# A minibinder for a mycobacterial head decoration protein

The target, a head decoration protein from Mycolicibacterium peregrinum: MSTDISVRSSSYQVEDRSWLVGTHGVDITPGITLDISKFTVVNGYIKSGQPLGKITATGLYGPYDNALSNGQEVCAGLLFSSVRAVDANGTALVKVGGARFIHGLVNTAKLPAAVDATGKADLPLIVWL

The starting binder, 63 residues long: SSFGSMDMEEIIKMYDEAAKKIDEEWDKYKKENPDADGNEEEAYLKIIEEFWAEFVEELKKRA

Predicted structure:
């Protein structure tokens, strides 16, 4: 019986955390809830390293987007672990739990999405390599 | 990027030393505060601030 293994071996690795340099700081990665409707879901997952912003009105997290004014314009961390964003039928979930990475060394070339200078300034406890 | 001329292995070694100090202080804090009520992120950030500034300053010296 085939599992998720074939998908990972033929596409992007599900737990590819190559953007994280070293393993320090993993004990404190604050728990968050993602608002899936705010993301463009590709291959059923939201990738580890995805820059995040907190939606002030709901307390839920969407992608960091400096062009917005609802709280998402402030980079609040990077998604620590990839999360499945669809159910078994491929239907988008509504809310999914995750963790945000806020402190450590980051290899910027390995991130799934770029963080601009404004977003980097929002996370002073990250050194961007 | 900002540290492109530095050896990545050297940066990681310096980071690991700073991280070890932070982790030791964090473990001490948790042992001394077993009933912490949800202010763990704030306490963790205070510990980081003590050692992170030293790490960043040392990187700047070598960049």
């Amino acid at each position: 019986m085939s599992t998720d293994i074939s998908v990972r071996s033929s596409s992007y690795q599900v737990e590819d955390r190559s953007w994280l340099v070293g393993t320090h700081g993993v004990d404190i990665t604050p728990g968050i809830t993602l608002d899936i409707s705010k993301f463009t879901v590709v291959n059923g997952y939201i990738k580890s390293g995805q820059p995040l912003g907190k939606i002030t009105a709901t307390g839920l997290y969407g992608p960091y987007d400096n062009a917005l004014s609802n709280g998402q314009e402030v980079c609040a961390g990077l998604l620590f672990s990839s999360v499945r964003a669809v159910d078994a039928n491929g239907t988008a979930l509504v809310k999914v739990g995750g963790a945000r990475f806020i402190h450590g060394l980051v290899n910027t070339a390995k991130l799934p999405a770029a963080v601009d200078a404004t977003g980097k300034a929002d996370l002073p406890l990250i050194v961007w390599l | 990027s900002s540290f492109g001329s530095m050896d990545m292995e050297e940066i990681i070694k310096m980071y690991d030393e700073a991280a070890k100090k932070i982790d030791e202080e964090w473990d001490k804090y948790k042992k001394e505060n077993p009933d912490a009520d949800g202010n763990e992120e704030e306490a963790y950030l205070k510990i980081i601030e003590e050692f992170w500034a030293e790490f960043v300053e040392e990187l700047k010296k070598r960049a």

The site combines strand residues of the target (G104, L105 and I126 to L129) with loop residues (V21, T23, V26 to I28, P30, I102, H103, P124 and L125). All structures and outcomes here are computed, and none has been checked by experiment.

Each design is compared with the reference, the best sequence so far. The first reference is the starting binder, which has no reliable placement on the target.

## 1. Y to F at position 44

This substitution removes a hydroxyl from the binder's second helix, where Y44 has no assignable contacts. The variant is predicted to keep the affinity of the reference and is set aside. Its placement remains uncertain.

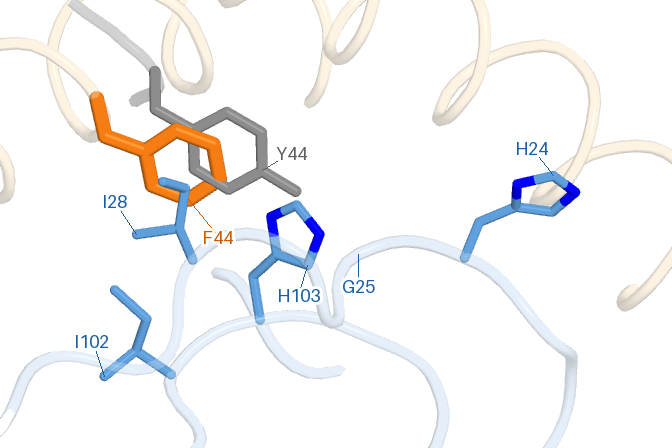
Y to F at position 44 near target I28, I102 and H103, with the old side chain gray, the new one orange and target residues blue. Only one of the repeated predictions is pictured each time, with dashes for its possible hydrogen bonds; only those that persist from model to model count as bonds in the text.

## 2. Y to F at position 15

The same substitution is made in the first helix, again at a residue without known partners. For this binder, it is computed to be neutral, and the reference stands. With neither version reliably docked, the result says little about the hydroxyl.

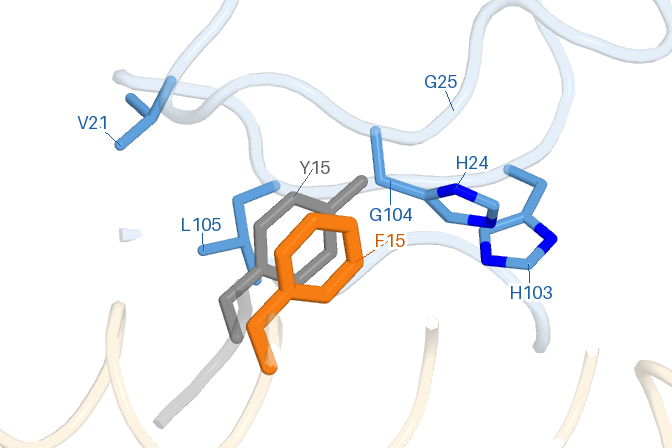
Y to F at position 15, beside target H24, G104 and L105.

## 3. L to M at position 45 and I to Y at position 48

Two branched side chains of the second helix, with no established contacts, give way to a flexible chain and an aromatic ring. The variant is expected to associate about as readily as the reference. It still finds no definite position, and neither substitution is kept.

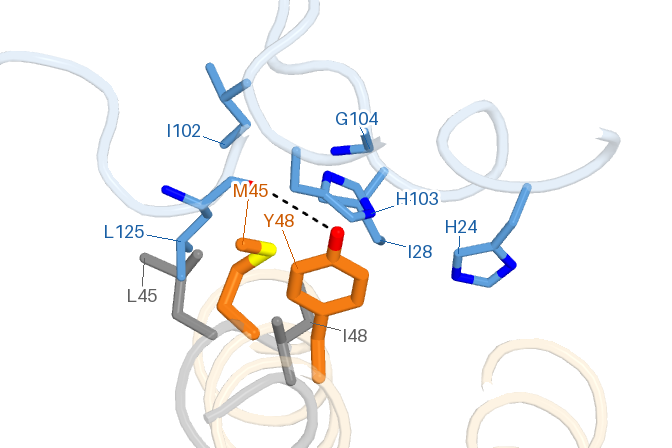
L to M at position 45 and I to Y at position 48, near target I28, I102, H103 and L125.

## 4. A to Y at position 18 and E to R at position 40

The first helix receives a ring and the second a reversal of charge, both in the undocked starting binder. On this prediction, the pair would make binding stronger, and the design becomes the reference. Neither new residue touches the target consistently, so their contacts do not explain the gain, and neither can be credited alone.

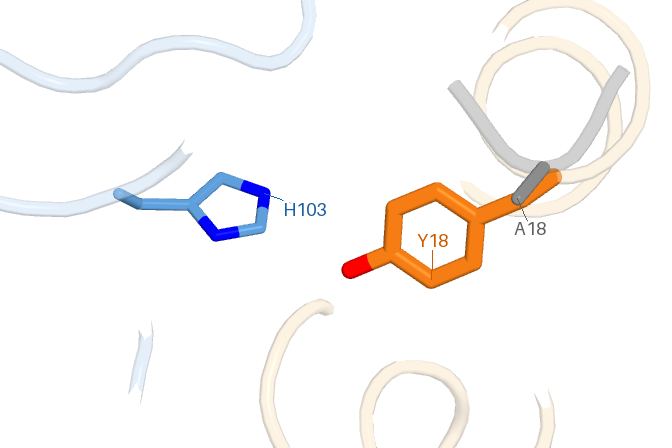
A to Y at position 18, with target H103.

## 5. F to M at position 3

In the reference, F3 of the binder's N-terminal loop lies against target V127 and L129. The methionine variant is predicted to gain affinity and is carried forward. M3 touches only L129, and binder W52 loses contact with target G104. A flexible chain may settle more easily here, but the contacts offer no evident reason for the improvement.

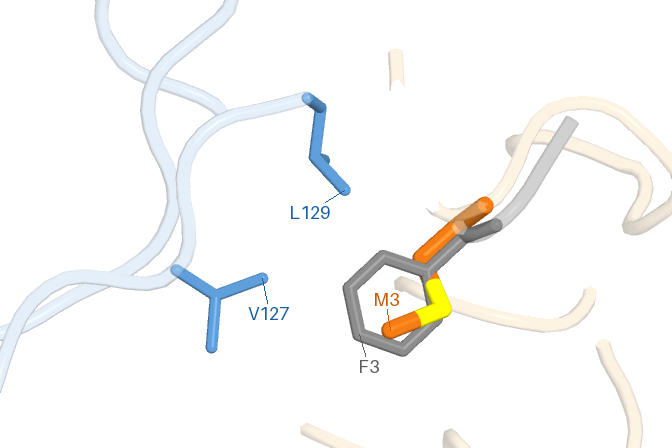
F to M at position 3, beside target V127 and L129.

## 6. E to V at position 41

Binder E41, in the second helix, rests on target I28 and P30. For this binder, valine is predicted to hinder binding severely, and it is rejected. The complex no longer has a dependable arrangement. Although the partners are nonpolar, a short, β-branched side chain may lack the reach, helix preference or charge that glutamate supplies.

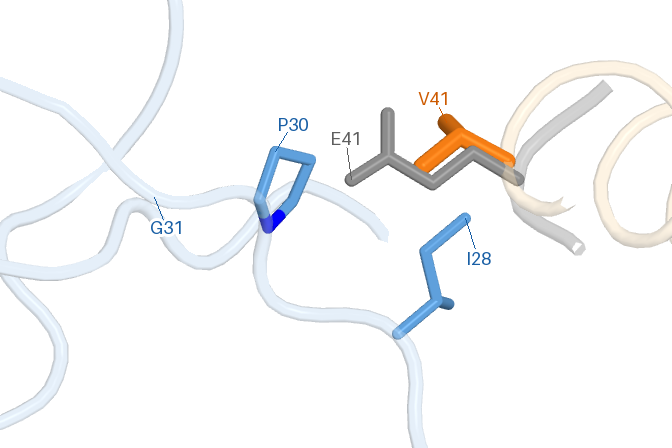
E to V at position 41, near target I28, P30 and G31.

## 7. E to Q at position 41

Glutamine keeps the length of the side chain that meets target I28 and P30 but removes its charge. This variant is expected to associate less readily, so E41 stays. Q41 only grazes those residues; binder L45 loses target I102, while binder W52 regains target G104. Length alone is apparently insufficient. The charge may matter, although the reference shows no salt bridge here.

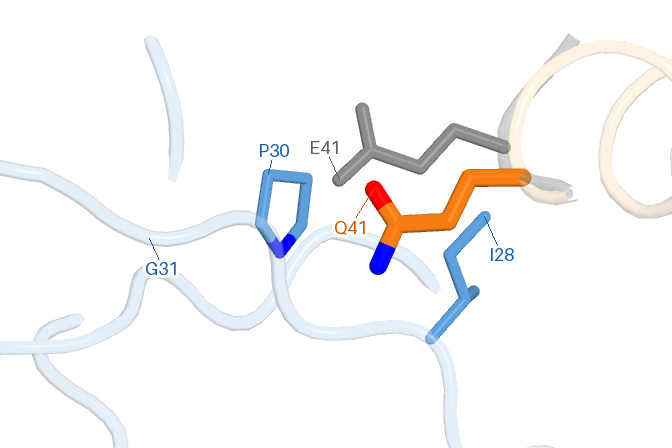
E to Q at position 41, near target I28, P30 and G31.

## 8. I to V at position 22

Binder I22, in the first helix, has no lasting contact with the target. On this prediction, shortening it to valine would strengthen binding, and the design is the new reference. V22 meets target V26, while binder E41 and L45 lose target P30 and I102 respectively. The smaller nonpolar group may let the helix sit closer to the target loop.

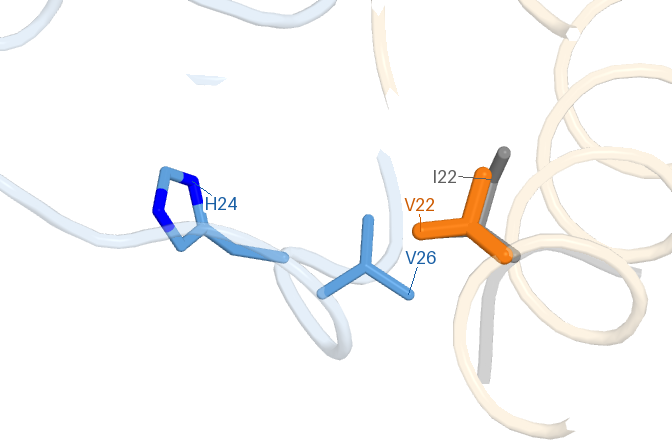
I to V at position 22, beside target H24 and V26.

## 9. M to Y at position 3

Binder M3 now only brushes target L129. The tyrosine variant is predicted to gain affinity and replaces the reference. Y3 covers target V127 and L129; binder Y15 and A19 pick up target H24, and binder I12 loses target G22.

A broad ring plausibly suits this nonpolar strand surface. Yet phenylalanine reached the same residues and ranked below methionine, so the hydroxyl or the intervening substitution at position 22 may also contribute.

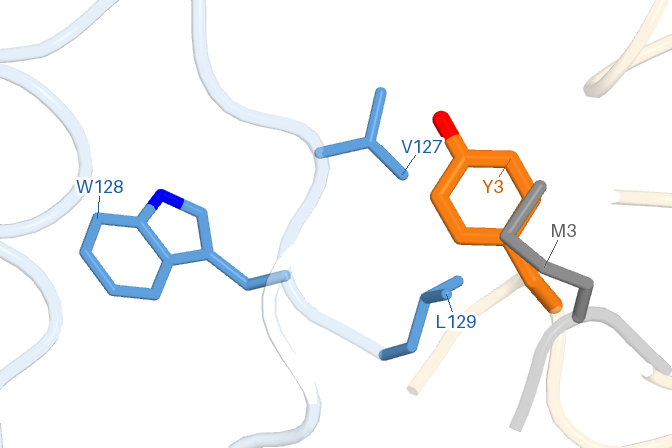
M to Y at position 3, against target V127, W128 and L129.

## 10. Y to F at position 44

In the present reference, binder Y44 lies against target D27 and I28 and hydrogen-bonds to D27. For this binder, phenylalanine is computed to be about neutral, and it is not adopted. F44 retains I28 but loses D27, and binder E41 gains contact with I28. The hydrogen bond seems dispensable, perhaps because water satisfies the aspartate equally well.

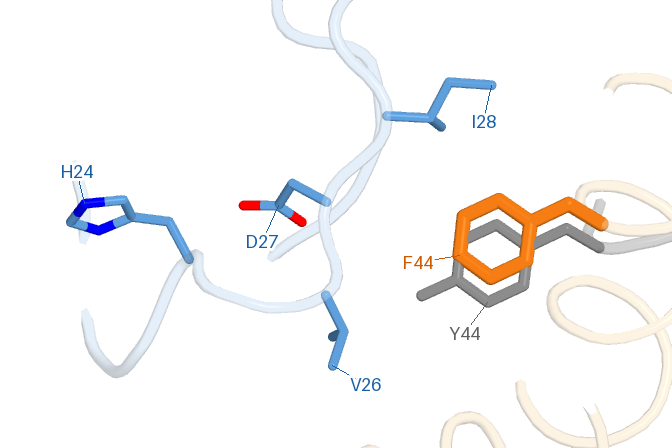
Y to F at position 44, beside target D27 and I28.

## 11. Y to W at position 18

Binder Y18 now leans on target H103 and hydrogen-bonds to it. The tryptophan variant is expected to associate less readily, and the reference is unchanged.

W18 touches target H24 and H103 without that bond, and binder I48 loses target L125. New polar contacts appear: binder Y15 bonds to the backbone of target H24, binder D23 bonds to H24, and binder R40 forms a salt bridge with target D27. They apparently fail to compensate for the poorer fit around H103 and L125.

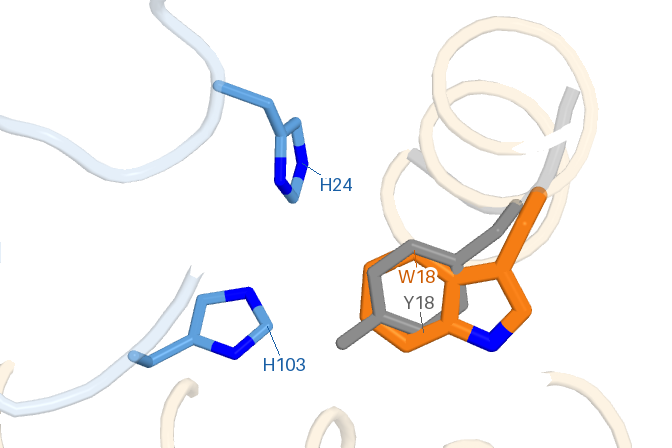
Y to W at position 18, with target H24 and H103.

## 12. W to V at position 52

From the second helix, binder W52 spans target H103, L125, I126 and V127 and hydrogen-bonds to the backbone of P124. On this prediction, valine would make binding far weaker, and it is discarded. V52 only skims P124 and L125, and contact with target V127 passes from binder L59 to F55. The likely cause is that valine supplies neither the indole's broad surface nor its hydrogen-bond donor.

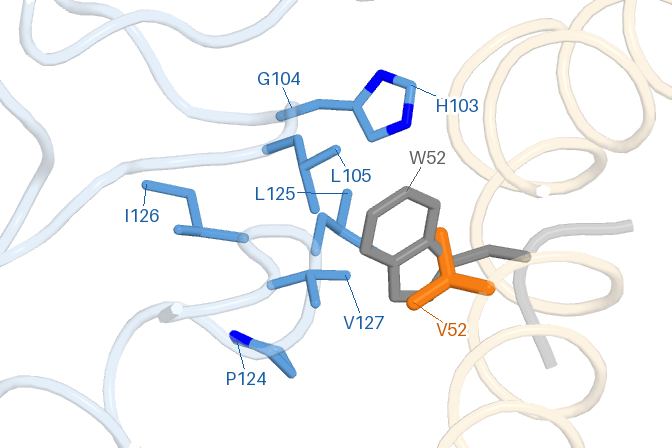
W to V at position 52, facing target H103 and P124 to V127.

## 13. I to L at position 48

Binder I48, a helical turn from W52, contacts target H103 and L125. The leucine variant is predicted to lose affinity and is not kept. L48 holds H103 but exchanges L125 for target V26, and binder Y15 loses target H24. Since the two side chains are isomers, the position of the branch probably determines the fit against L125.

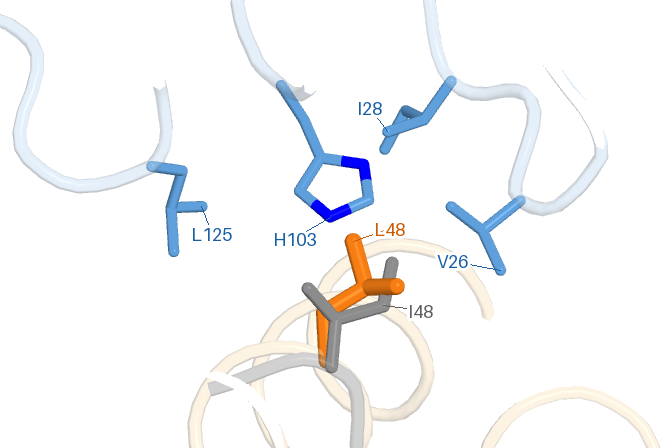
I to L at position 48, among target V26, I28, H103 and L125.

## 14. I to P at position 48

The same isoleucine, lying on target H103 and L125, is replaced by proline. For this binder, the substitution is predicted to hinder binding, so I48 remains.

P48 makes no persistent contact, and the interface shifts. Binder Y15 trades target H24 for a hydrogen bond to D27, and binder L45 loses target I28. Binder A19 meets target V26, and binder E41 forms a salt bridge with target R100. Proline lacks a backbone NH and may distort the helix as well as remove useful packing.

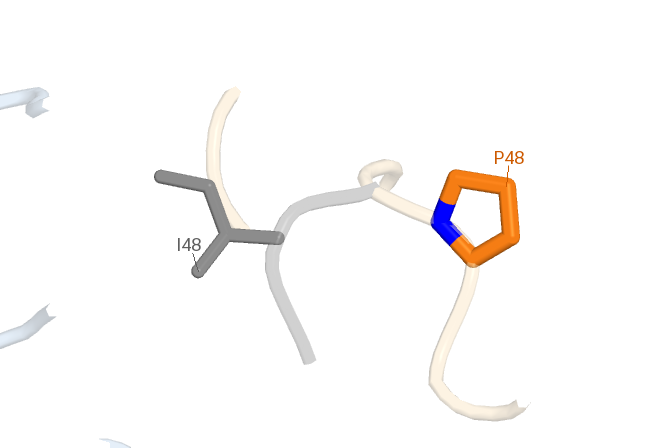
I to P at position 48, with the old binder laid onto the new pose and no target residue near enough to draw.

## 15. S to L at position 1 and Y to I at position 15

Binder S1 lightly touches target W128 and L129. Binder Y15 lies on target H24, G104 and L105 and hydrogen-bonds to the backbone of G25. The double variant is expected to associate far less readily and is rejected. No reliable docking survives. Loss of the ring, which can lie flat over a glycine, is a plausible cause, but the two substitutions are not separated.

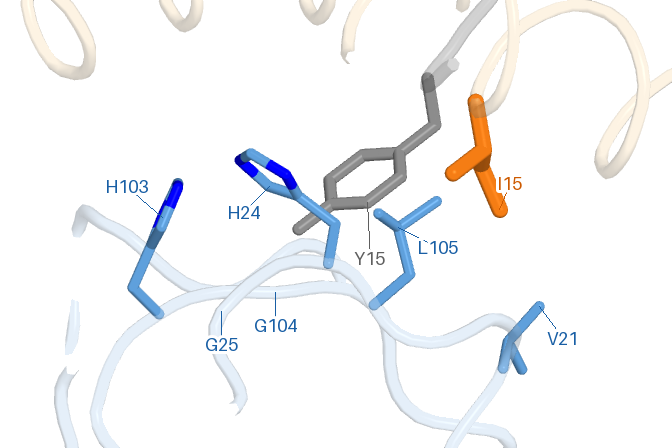
Y to I at position 15, near target H24, G25, G104 and L105.

## 16. V to G at position 22

In the reference, binder V22 rests against target H24. On this prediction, glycine would weaken binding greatly, and valine is retained.

The glycine has no stable contact. Binder Y18 loses target H103 altogether, and binder Y15 leaves target G104 to hydrogen-bond with H103. Binder M8 and I12 gain target N107 and G22 respectively. Glycine probably loosens the first helix and lets it slip. Taken with design 8, this suggests that the position needs a side chain of modest size.

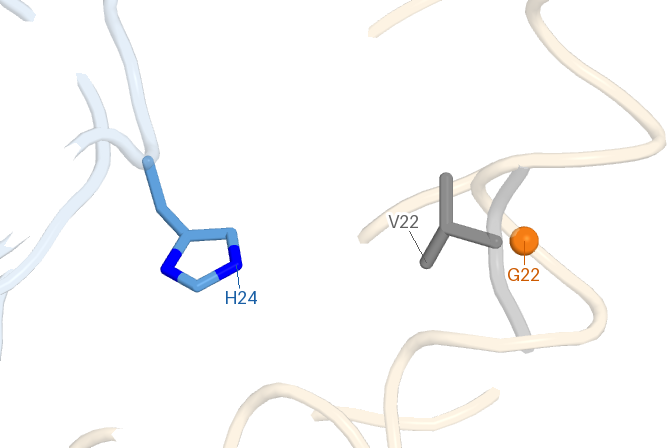
V to G at position 22, beside target H24.

## 17. A to S at position 19 and Y to F at position 44

Binder A19 touches target H24, while binder Y44 contacts target D27 and I28 and hydrogen-bonds to D27. The variant is predicted to gain affinity and becomes the reference.

F44 touches both residues without the bond. S19 has no regular partner, and binder Y15 also loses target H24. Because phenylalanine alone was neutral in design 10, the gain likely comes from serine or from the combination. The contacts do not show why.

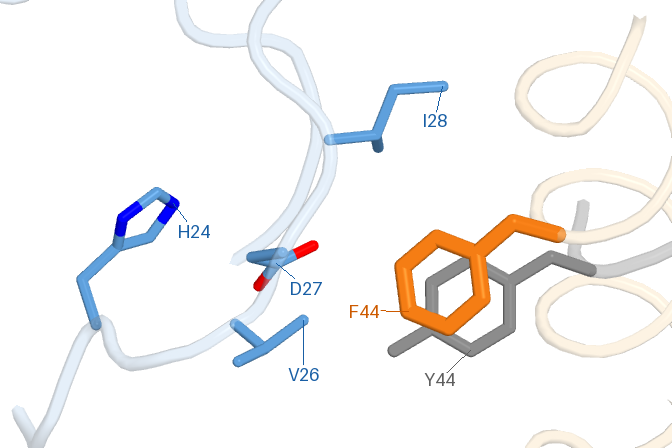
Y to F at position 44, near target H24, D27 and I28.

## 18. E to V at position 41 and I to V at position 48

Binder E41 lies on target I28, and binder I48 on target H103 and L125. For this binder, the two valines are predicted to hinder binding, and they are not adopted. Both keep their partners, but binder L45 moves from target I28 to I102, and binder Y15 regains target H24. Shorter side chains may pack less snugly. Design 6 casts suspicion on V41, though either substitution could contribute.

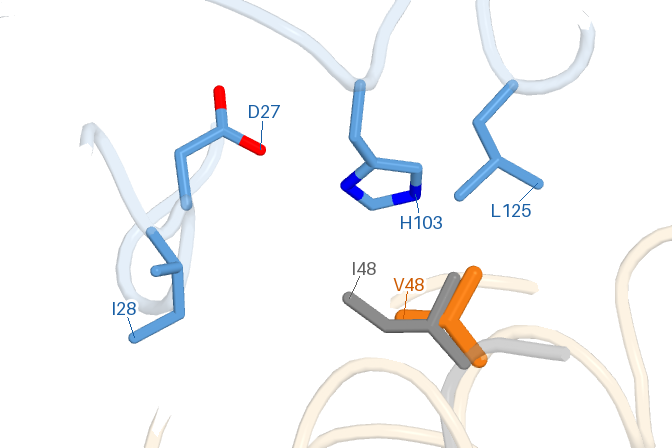
I to V at position 48, near target I28, H103 and L125.

## The resulting binder

The best sequence overall is design 17: SSYGSMDMEEIIKMYDEYSKKVDEEWDKYKKENPDADGNREEAFLKIIEEFWAEFVEELKKRA

It differs from the start by Y3, Y18, S19, V22, R40 and F44. Its predicted binding is far better, and its interface is modelled with confidence.

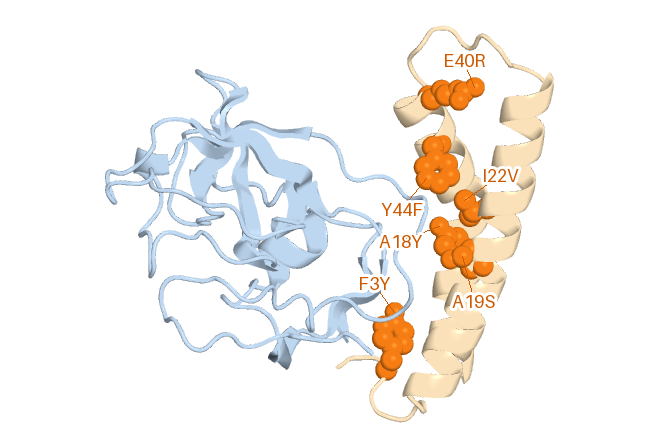
The whole final complex, with the target pale blue, the binder pale orange and the side chains that differ from the start as orange spheres.

## What the target asks of a binder

The predictions favor broad nonpolar coverage of the target's strands, with aromatic side chains at the center. Binder W52 covers target H103 and L125 to V127 and bonds to the backbone of P124. Binder Y18 bonds to H103, and isoleucine gives the preferred fit at position 48 against H103 and L125. Binder Y15 covers target G104 and L105, though the evidence for its importance comes from a paired substitution.

Toward the end of the target chain, tyrosine is favored at binder position 3, over V127 and L129. Binder S1, M8 and I11 also meet L129, while binder I12, F55 and L59 touch target V21, L105 and V127 respectively. Target I28 is met by binder E41, L45 and a ring at position 44 that needs no hydroxyl. Valine is favored at position 22. Binder S19 and R40 arrive in successful pairs but have no steady contacts.

The predictions argue against shrinking W52, enlarging Y18, reshaping I48, replacing E41 with valine or glutamine, and putting glycine at position 22 or proline at position 48. They also caution against judging by new polar contacts, which appear in several designs expected to bind more weakly.